Substitutions in a nanobody designed against the AadA C-terminal domain

The target was an adenylyltransferase AadA C-terminal domain-containing protein from Bacillales.

Target sequence: MDGAAEEIIDNPPAYLTPTYLTLNLSRVLYFIKKGKISSKREGGEWGVKNLPQKFQQLVNQCLNEYNGETDNSNVDSQNFLAFVEYMIQEIKQNISFS

Starting nanobody, numbered sequentially like the target: QVQLVQSGGGLVQAGGSLRLSCAASVRLSDSVIIGWYRQAPGKQRELVADIVFLVYRIYADSGKGRFTISRDNAKNTVYLQMNRLKPEDTAVYYCHAFLLEQPFESAWGQGTQVTVSS

Computed backbone of the complex, before any changes:
């Protein structure tokens, strides 16, 4: 475990919402694991099916918001930070550091 | 290609503070993991701290509460503030950036020695 994620509260760009980050991280991991160049929607769809069960509802919630099926998601901050930590660990395990 | 240039580091007594800097040669997108690793003699390189998407920070347990990662977007620079340093913090510190957009490449800084004497 490399540590715990924490949110930078001071002056984040407004577009960097939990939905944007969740789908972007899913898209990146999808590419890293499967070689697929994808949209955020496609990455989220892959994530709903393939990520650990505890994150699948988060990803689906973000996907519904992104698709316009919900107006505003109240994402659980603690689960979201655990998700970020997990996804970064997975991304790093699959890239070279040399 | 992205180049990372580090500054800071050096010799400090236990309990002291240092600030490391890492400047990128080009402006990095918001879709980036950028941060710091360290490698002590005989040990594997380990994470110290990251900033993810320019928004979230991840700290390794060894420096949590003592180390702070920050960035200055205007200067395209990331900092590691290290307080209450211990001899166990002695290592070569490297900054690292991974681009979360194609071509999904990464870069390492040149490394800087931090030595904490008792």
């Amino acid at each position: 475990m490399d540590g715990a994620a924490e949110e930078i509260i001071d002056n984040p760009p407004a577009y960097l919402t939990p939905t944007y980050l969740t789908l972007n991280l899913s898209r990146v991991l999808y590419f890293i694991k499967k070689g697929k160049i994808s949209s955020k929607r496609e990455g989220g769809e892959w994530g709903v099916k393939n990520l650990p069960q505890k994150f699948q509802q988060l990803v689906n919630q973000c996907l519904n918001e992104y698709n316009g099926e919900t107006d505003n998601s109240n994402v659980d901050s603690q689960n979201f930070l655990a998700f970020v930590e997990y996804m970064i660990q997975e991304i790093k395990q699959n890239i070279s550091f040399s | 290609q992205v180049q990372l240039v580090q500054s800071g580091g050096g010799l400090v007594q236990a309990g002291g503070s240092l600030r490391l800097s890492c400047a990128a040669s080009v402006r990095l997108s918001d879709s980036v993991i950028i941060g710091w690793y360290r490698q002590a003699p005989g040990k594997q390189r380990e994470l110290v701290a990251d900033i993810v998407f320019l928004v979230y920070r991840i700290y390794a347990d060894s420096g949590k509460g003592r180390f702070t990662i920050s960035r200055d977007n205007a200067k395209n620079t990331v900092y590691l503030q290290m307080n209450r340093l211990k001899p166990e913090d002695t290592a070569v510190y490297y900054c690292h950036a991974f681009l979360l957009e194609q071509p999904f490449e990464s870069a390492w800084g040149q490394g800087t020695q931090v030595t904490v004497s008792s």

All structures and binding outcomes here came from computation, and nothing was measured.

In the variant with F to N at position 53 and S to G at position 106, the predicted interaction was strengthened. In CDR2, F53 had packed against target L21, N24 and L25, whereas N53 hydrogen-bonded to the backbone of target Y15. G106 lost only a grazing contact with target S96. The nanobody shifted, bringing its V52 onto target L21 and its Y56 into a hydrogen bond with the target L16 backbone. An amide plausibly suited the exposed backbone of this target loop, although neither substitution was tested alone. This variant became the baseline.

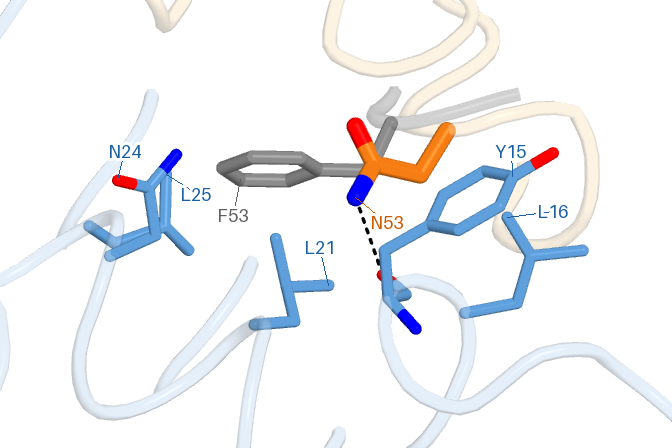
F to N at position 53 near target Y15, L21, N24 and L25, with the old side chain gray, the new one orange and target residues blue. Each close-up shows one of several predicted models, with close polar atoms joined by dashes; some don't hold up in repeat predictions, and the text doesn't count them.

With D to Y at position 30, V to I at position 52 and E to W at position 101, the baseline was predicted to remain by far the better binder. D30 in CDR1 had hydrogen-bonded to target Y15, which Y30 only brushed. I52 kept target I88 but lost L21. In CDR3, W101 lay against target N24 and R27, while the neighboring L100 lost its backbone hydrogen bond to N24. The larger side chains may together have displaced the loops.

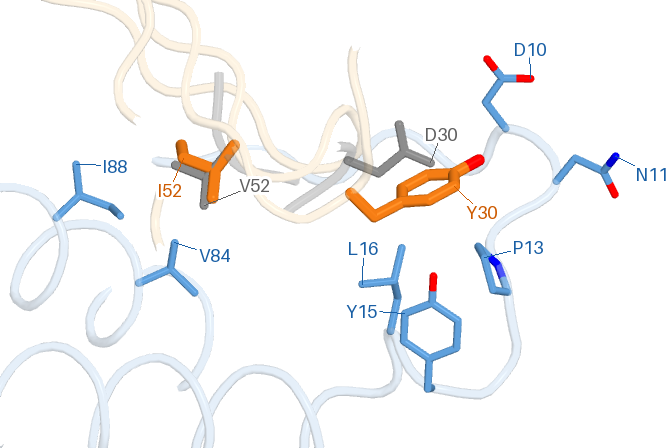
V to I at position 52 and D to Y at position 30 near target Y15, L16, V84 and I88.

Predicted binding under V to A at position 52 and R to T at position 57 was impaired. V52 had rested on target L21 and I88, which the shorter alanine hardly reached. Neither residue at position 57 made a lasting target contact, so the likelier cause was an underfilled hydrophobic patch beneath position 52.

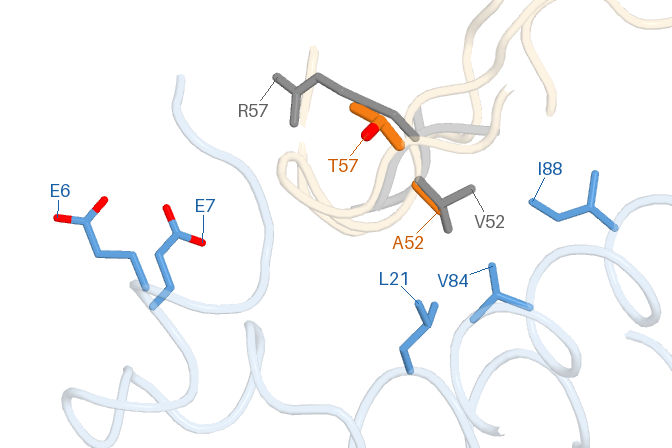
V to A at position 52 and R to T at position 57, with target L21, V84 and I88.

With Q to R at position 102 and F to Y at position 104 introduced, the predicted affinity fell. In CDR3, Q102 had packed on target I37, but R102 found no stable partner. F104 had covered target R27, V28 and F31, whereas Y104 sat on F31 and I95 in a shifted pose. Both substitutions added charge or polarity beside largely nonpolar surface, and either could have been responsible.

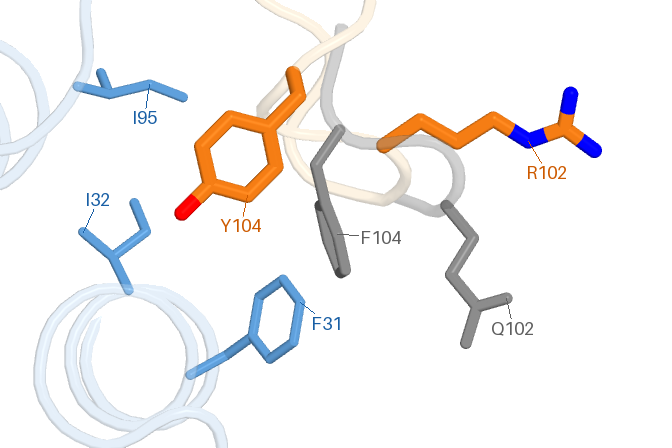
F to Y at position 104 and Q to R at position 102 near target F31, I32 and I95, with the old binder laid onto the new pose.

The effect of N to A at position 53 and L to M at position 100 on predicted binding was strongly negative. Alanine has no side-chain group for hydrogen bonding, and the link to the target Y15 backbone disappeared. M100 kept target V28 but lost L25, and its backbone hydrogen bond moved from target N24 to R27. CDR2 and CDR3 thus seemed to have loosened together.

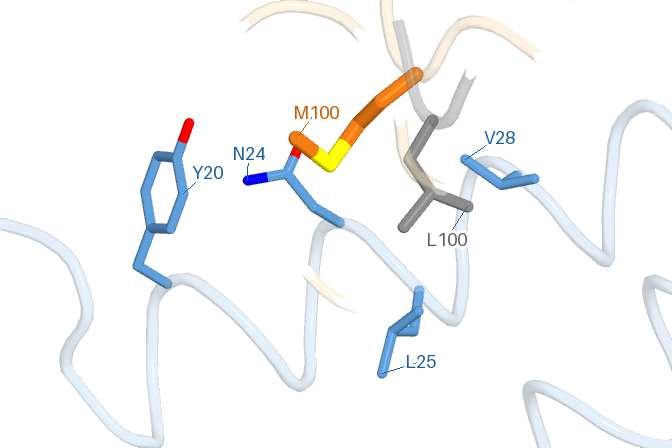
L to M at position 100 near target N24, L25 and V28.

The variant with D to Y at position 50 and I to H at position 58 was a probable large impairment in the predictions. It could not be placed reliably on the target, so its contacts were unknown. In the baseline CDR2, D50 formed a salt bridge with target K92, and I58 packed on target E85 and I88. Removing the lysine's charge partner while making a nearby nonpolar contact more polar was a plausible cause.

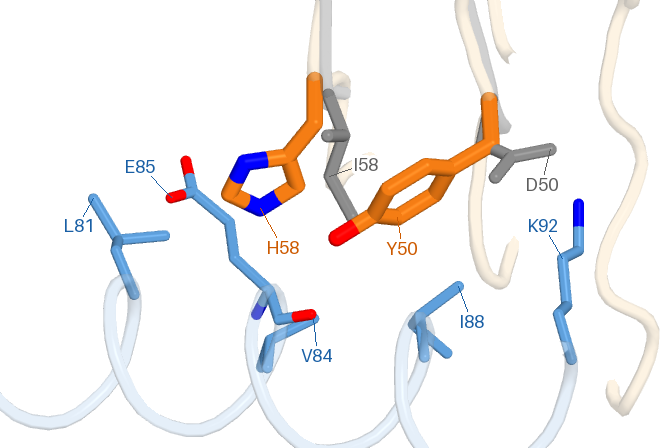
D to Y at position 50 and I to H at position 58 near target E85, I88 and K92, with the variant laid onto the earlier design's pose.

In the variant with I to N at position 33, Y to F at position 56 and L to F at position 100, the predicted interaction was greatly weakened. No dependable binding arrangement emerged. The substitutions put a polar group where I33 had met target I88, removed the hydroxyl from a tyrosine that had bonded to the target L16 backbone, and enlarged the residue on target L25 and V28. Their individual costs could not be separated.

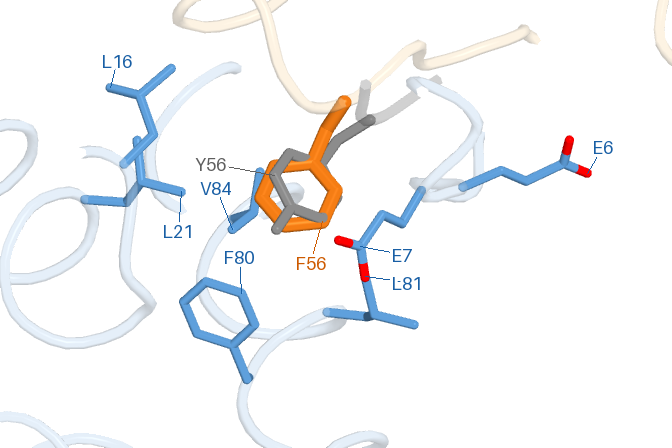
Y to F at position 56 near target L16, L21, F80 and L81.

With L to Y at position 100 and F to Q at position 104, the baseline was expected to stay the much better binder. Y100 still packed on target L25 and V28 but lacked the backbone hydrogen bond to N24. Q104 held none of the phenylalanine's contacts with target R27, V28 and F31, suggesting that a flexible amide was a poor replacement for a ring on this helix.

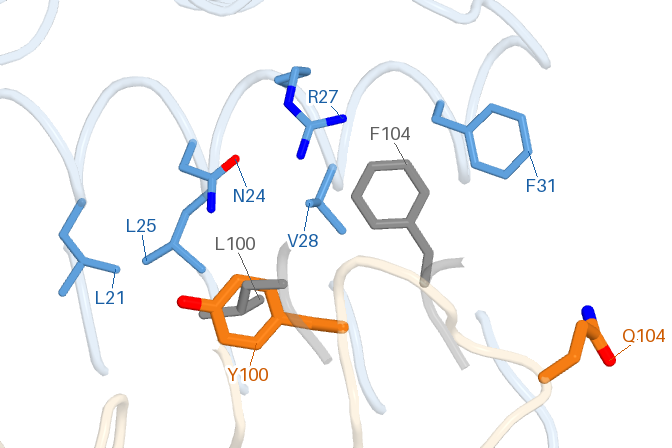
L to Y at position 100 and F to Q at position 104 near target N24, L25, V28 and F31.

Computed binding under Y to E at position 56 and F to N at position 98 was severely impaired, and the model settled on no trustworthy complex. Y56 had packed against target L21, F80 and L81, and F98 in CDR3 against target I91 and I95. Burying charged or polar groups on such patches costs them their hydration, which probably contributed to the loss.

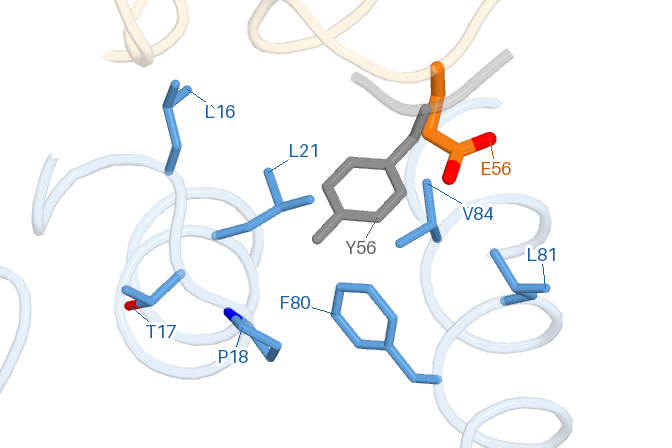
Y to E at position 56 near target L16, L21, F80 and L81.

With D to Y at position 30 and L to N at position 99 introduced, the predicted affinity rose. Y30 gave up the aspartate's hydrogen bond but packed against both target Y15 and Y20, a natural setting for an aromatic ring. Position 99 had no regular target contact before or after. As the pose adjusted, binder V52 gained target V84 and binder N53 gained target L16 and L21, although binder F104 left target V28. The same tyrosine had appeared in an earlier, much poorer variant, so its value or the accompanying substitutions' costs depended on the combination. Both substitutions entered the baseline.

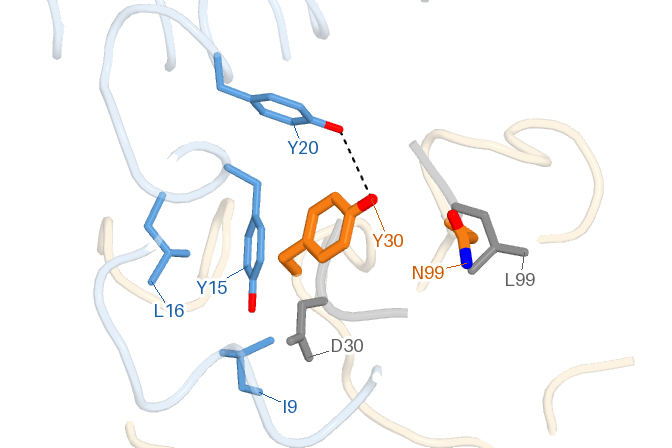
D to Y at position 30 and L to N at position 99, with target Y15, L16 and Y20.

The effect of R to V at position 27 and V to G at position 32 on modelled binding was strongly negative. Neither CDR1 position consistently touched the target in either design, so direct contacts did not explain the result. Glycine may have loosened the loop, since binder Y30 lost target Y20.

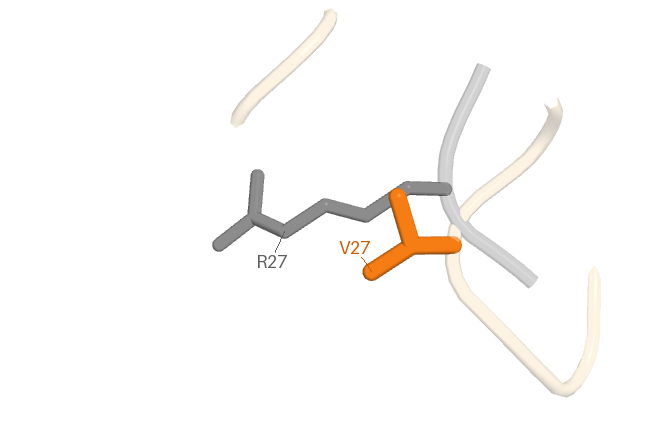
R to V at position 27, with the old binder laid onto the new pose and no target residue close enough to draw.

The variant with I to L at position 33 and L to S at position 54 was, by prediction, a probable large impairment. L33 still packed on target I88, but the small, polar S54 lost the leucine's contact with target L16. The pose moved, and binder Y30 and F98 lost target Y20 and K92, respectively. The missing nonpolar contact and the different branching at position 33 could each have mattered.

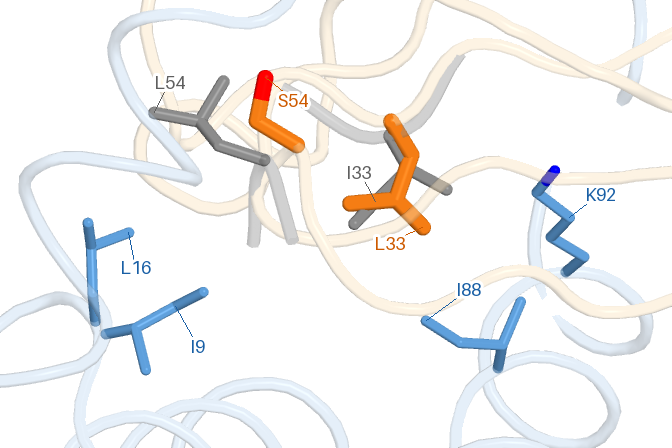
I to L at position 33 and L to S at position 54 near target L16, I88 and K92.

In the variant with Y to W at position 30 and I to R at position 33, the predicted interaction was much weaker, with no credible placement on the target. Y30 had fitted against target Y15 and Y20, and I33 against target I88. A long, positive arginine probably suited neither I88 nor the nearby target K92, although the bulkier tryptophan could also have interfered.

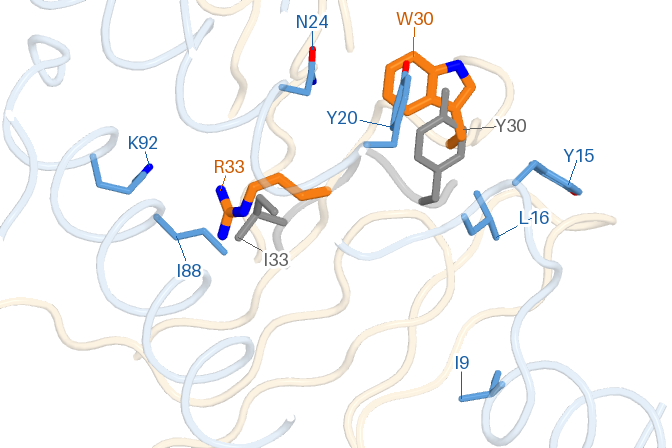
Y to W at position 30 and I to R at position 33 near target Y15, Y20, I88 and K92.

With I to V at position 33, V to I at position 55 and E to D at position 101, the baseline was predicted to be outperformed. V33 kept target I88, and D101 kept the salt bridge that E101 had by then formed with target R27. I55 lightly touched target A4, A5 and L16, where valine had made no consistent contact. Binder W108 lost its hydrogen bond to the target F97 backbone. These small differences did not clearly explain the gain. All three substitutions were carried into the baseline.

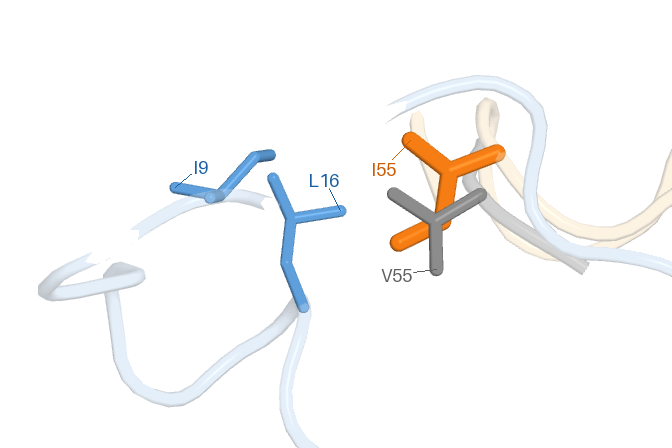
V to I at position 55 near target I9 and L16.

Predicted binding under Y to D at position 30, I to V at position 55 and N to S at position 99 was impaired. D30 regained its hydrogen bond to target Y15 but did not reach Y20. V55 packed on target L16, and S99, like N99, stayed clear of the target. Binder N53, L54 and L100 lost packing on target L21, L16 and V28, respectively, which may have outweighed the new contacts of binder Y56 with target I8 and L16.

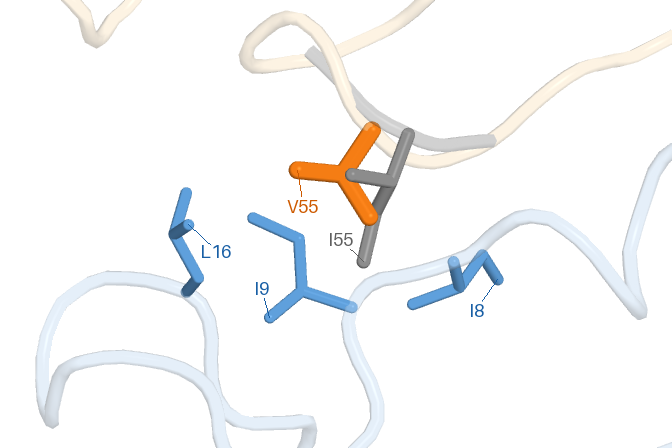
I to V at position 55 near target I8, I9 and L16.

With N to Y at position 53 and H to V at position 96 introduced, the expected affinity fell sharply. V96 packed on target F97, as the histidine had. Y53 lay on target L21 and L25 and hydrogen-bonded to N24, much where the original phenylalanine had sat, but lost the bond to the target Y15 backbone. Binder Y30 also left target Y15 and Y20, suggesting that a large ring at position 53 disturbed the fit against this loop.

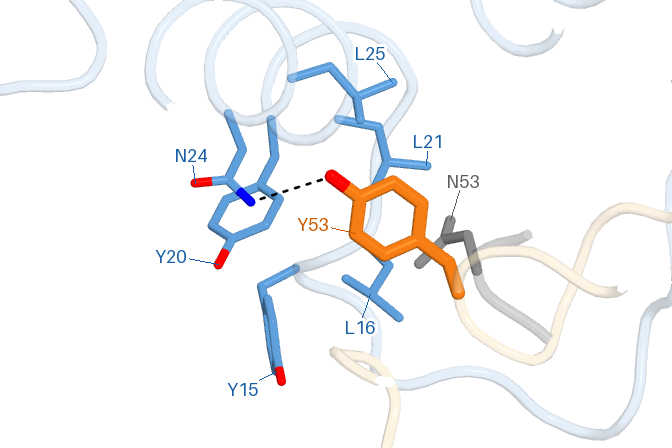
N to Y at position 53 near target Y15, L21, N24 and L25.

The effect of Y to W at position 30 and N to D at position 53 on predicted binding was negative. W30 packed on target P12 and L16 instead of Y15 and Y20. D53 kept target L21 but lost the hydrogen bond to the Y15 backbone. A charged aspartate cannot donate a hydrogen bond, so the asparagine had probably been donating to a backbone carbonyl.

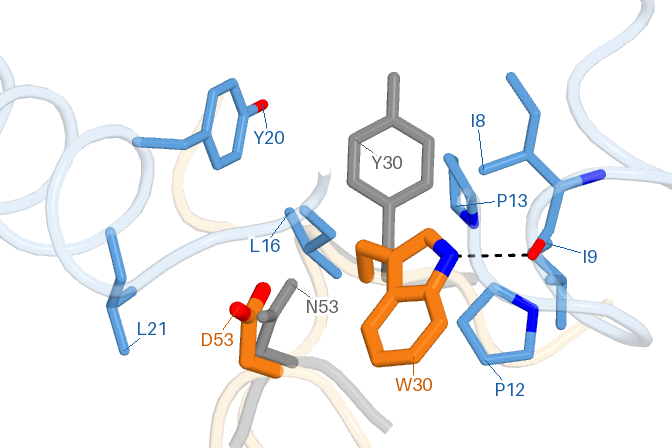
Y to W at position 30 and N to D at position 53 near target P12, L16, Y20 and L21.

The best design overall was the last baseline, which had a confidently modelled interface and was predicted to bind far better than the start. Its substituted residues were Y30, V33, N53, I55, N99, D101 and G106.

Final sequence: QVQLVQSGGGLVQAGGSLRLSCAASVRLSYSVVIGWYRQAPGKQRELVADIVNLIYRIYADSGKGRFTISRDNAKNTVYLQMNRLKPEDTAVYYCHAFNLDQPFEGAWGQGTQVTVSS

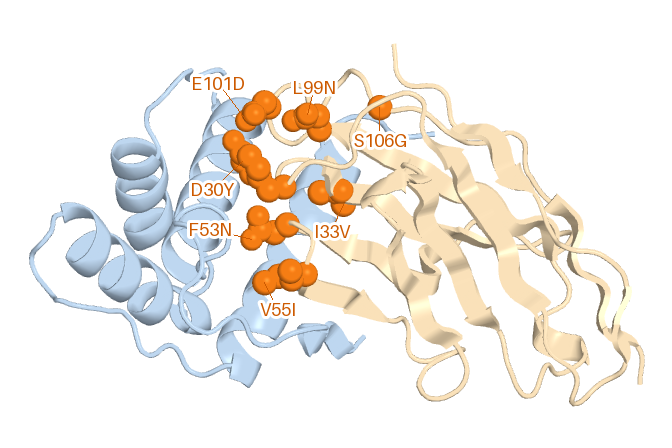
The final complex, with the target pale blue, the binder pale orange and side chains differing from the start as orange spheres.

Every variant combined substitutions, so the preferences at single positions remained inferences. Along the target's helices, the predictions favored nonpolar packing: a β-branched valine or isoleucine at binder position 33 on target I88, valine at 52 on L21, V84 and I88, and isoleucine at 58 on V84 and E85. They favored leucine at 100 on target L25 and V28, and aromatic rings at 56 on L21, F80 and L81, at 98 on I91, and at 104 toward I32 and I95. Binder Y37, H96 and W108 covered target F97.

At the target's Y15 loop, the predictions favored tyrosine at binder position 30 against Y15 and Y20, asparagine at 53 for the backbone hydrogen bond, and leucine at 54 on L16. Acidic side chains at binder positions 50 and 101 paired with target K92 and R27. The predictions argued against polar or charged replacements on the hydrophobic patches, large rings at positions 53 and 100, tryptophan at 30, losing the acid at 50, and assuming that CDR1 residues without target contacts were free to change.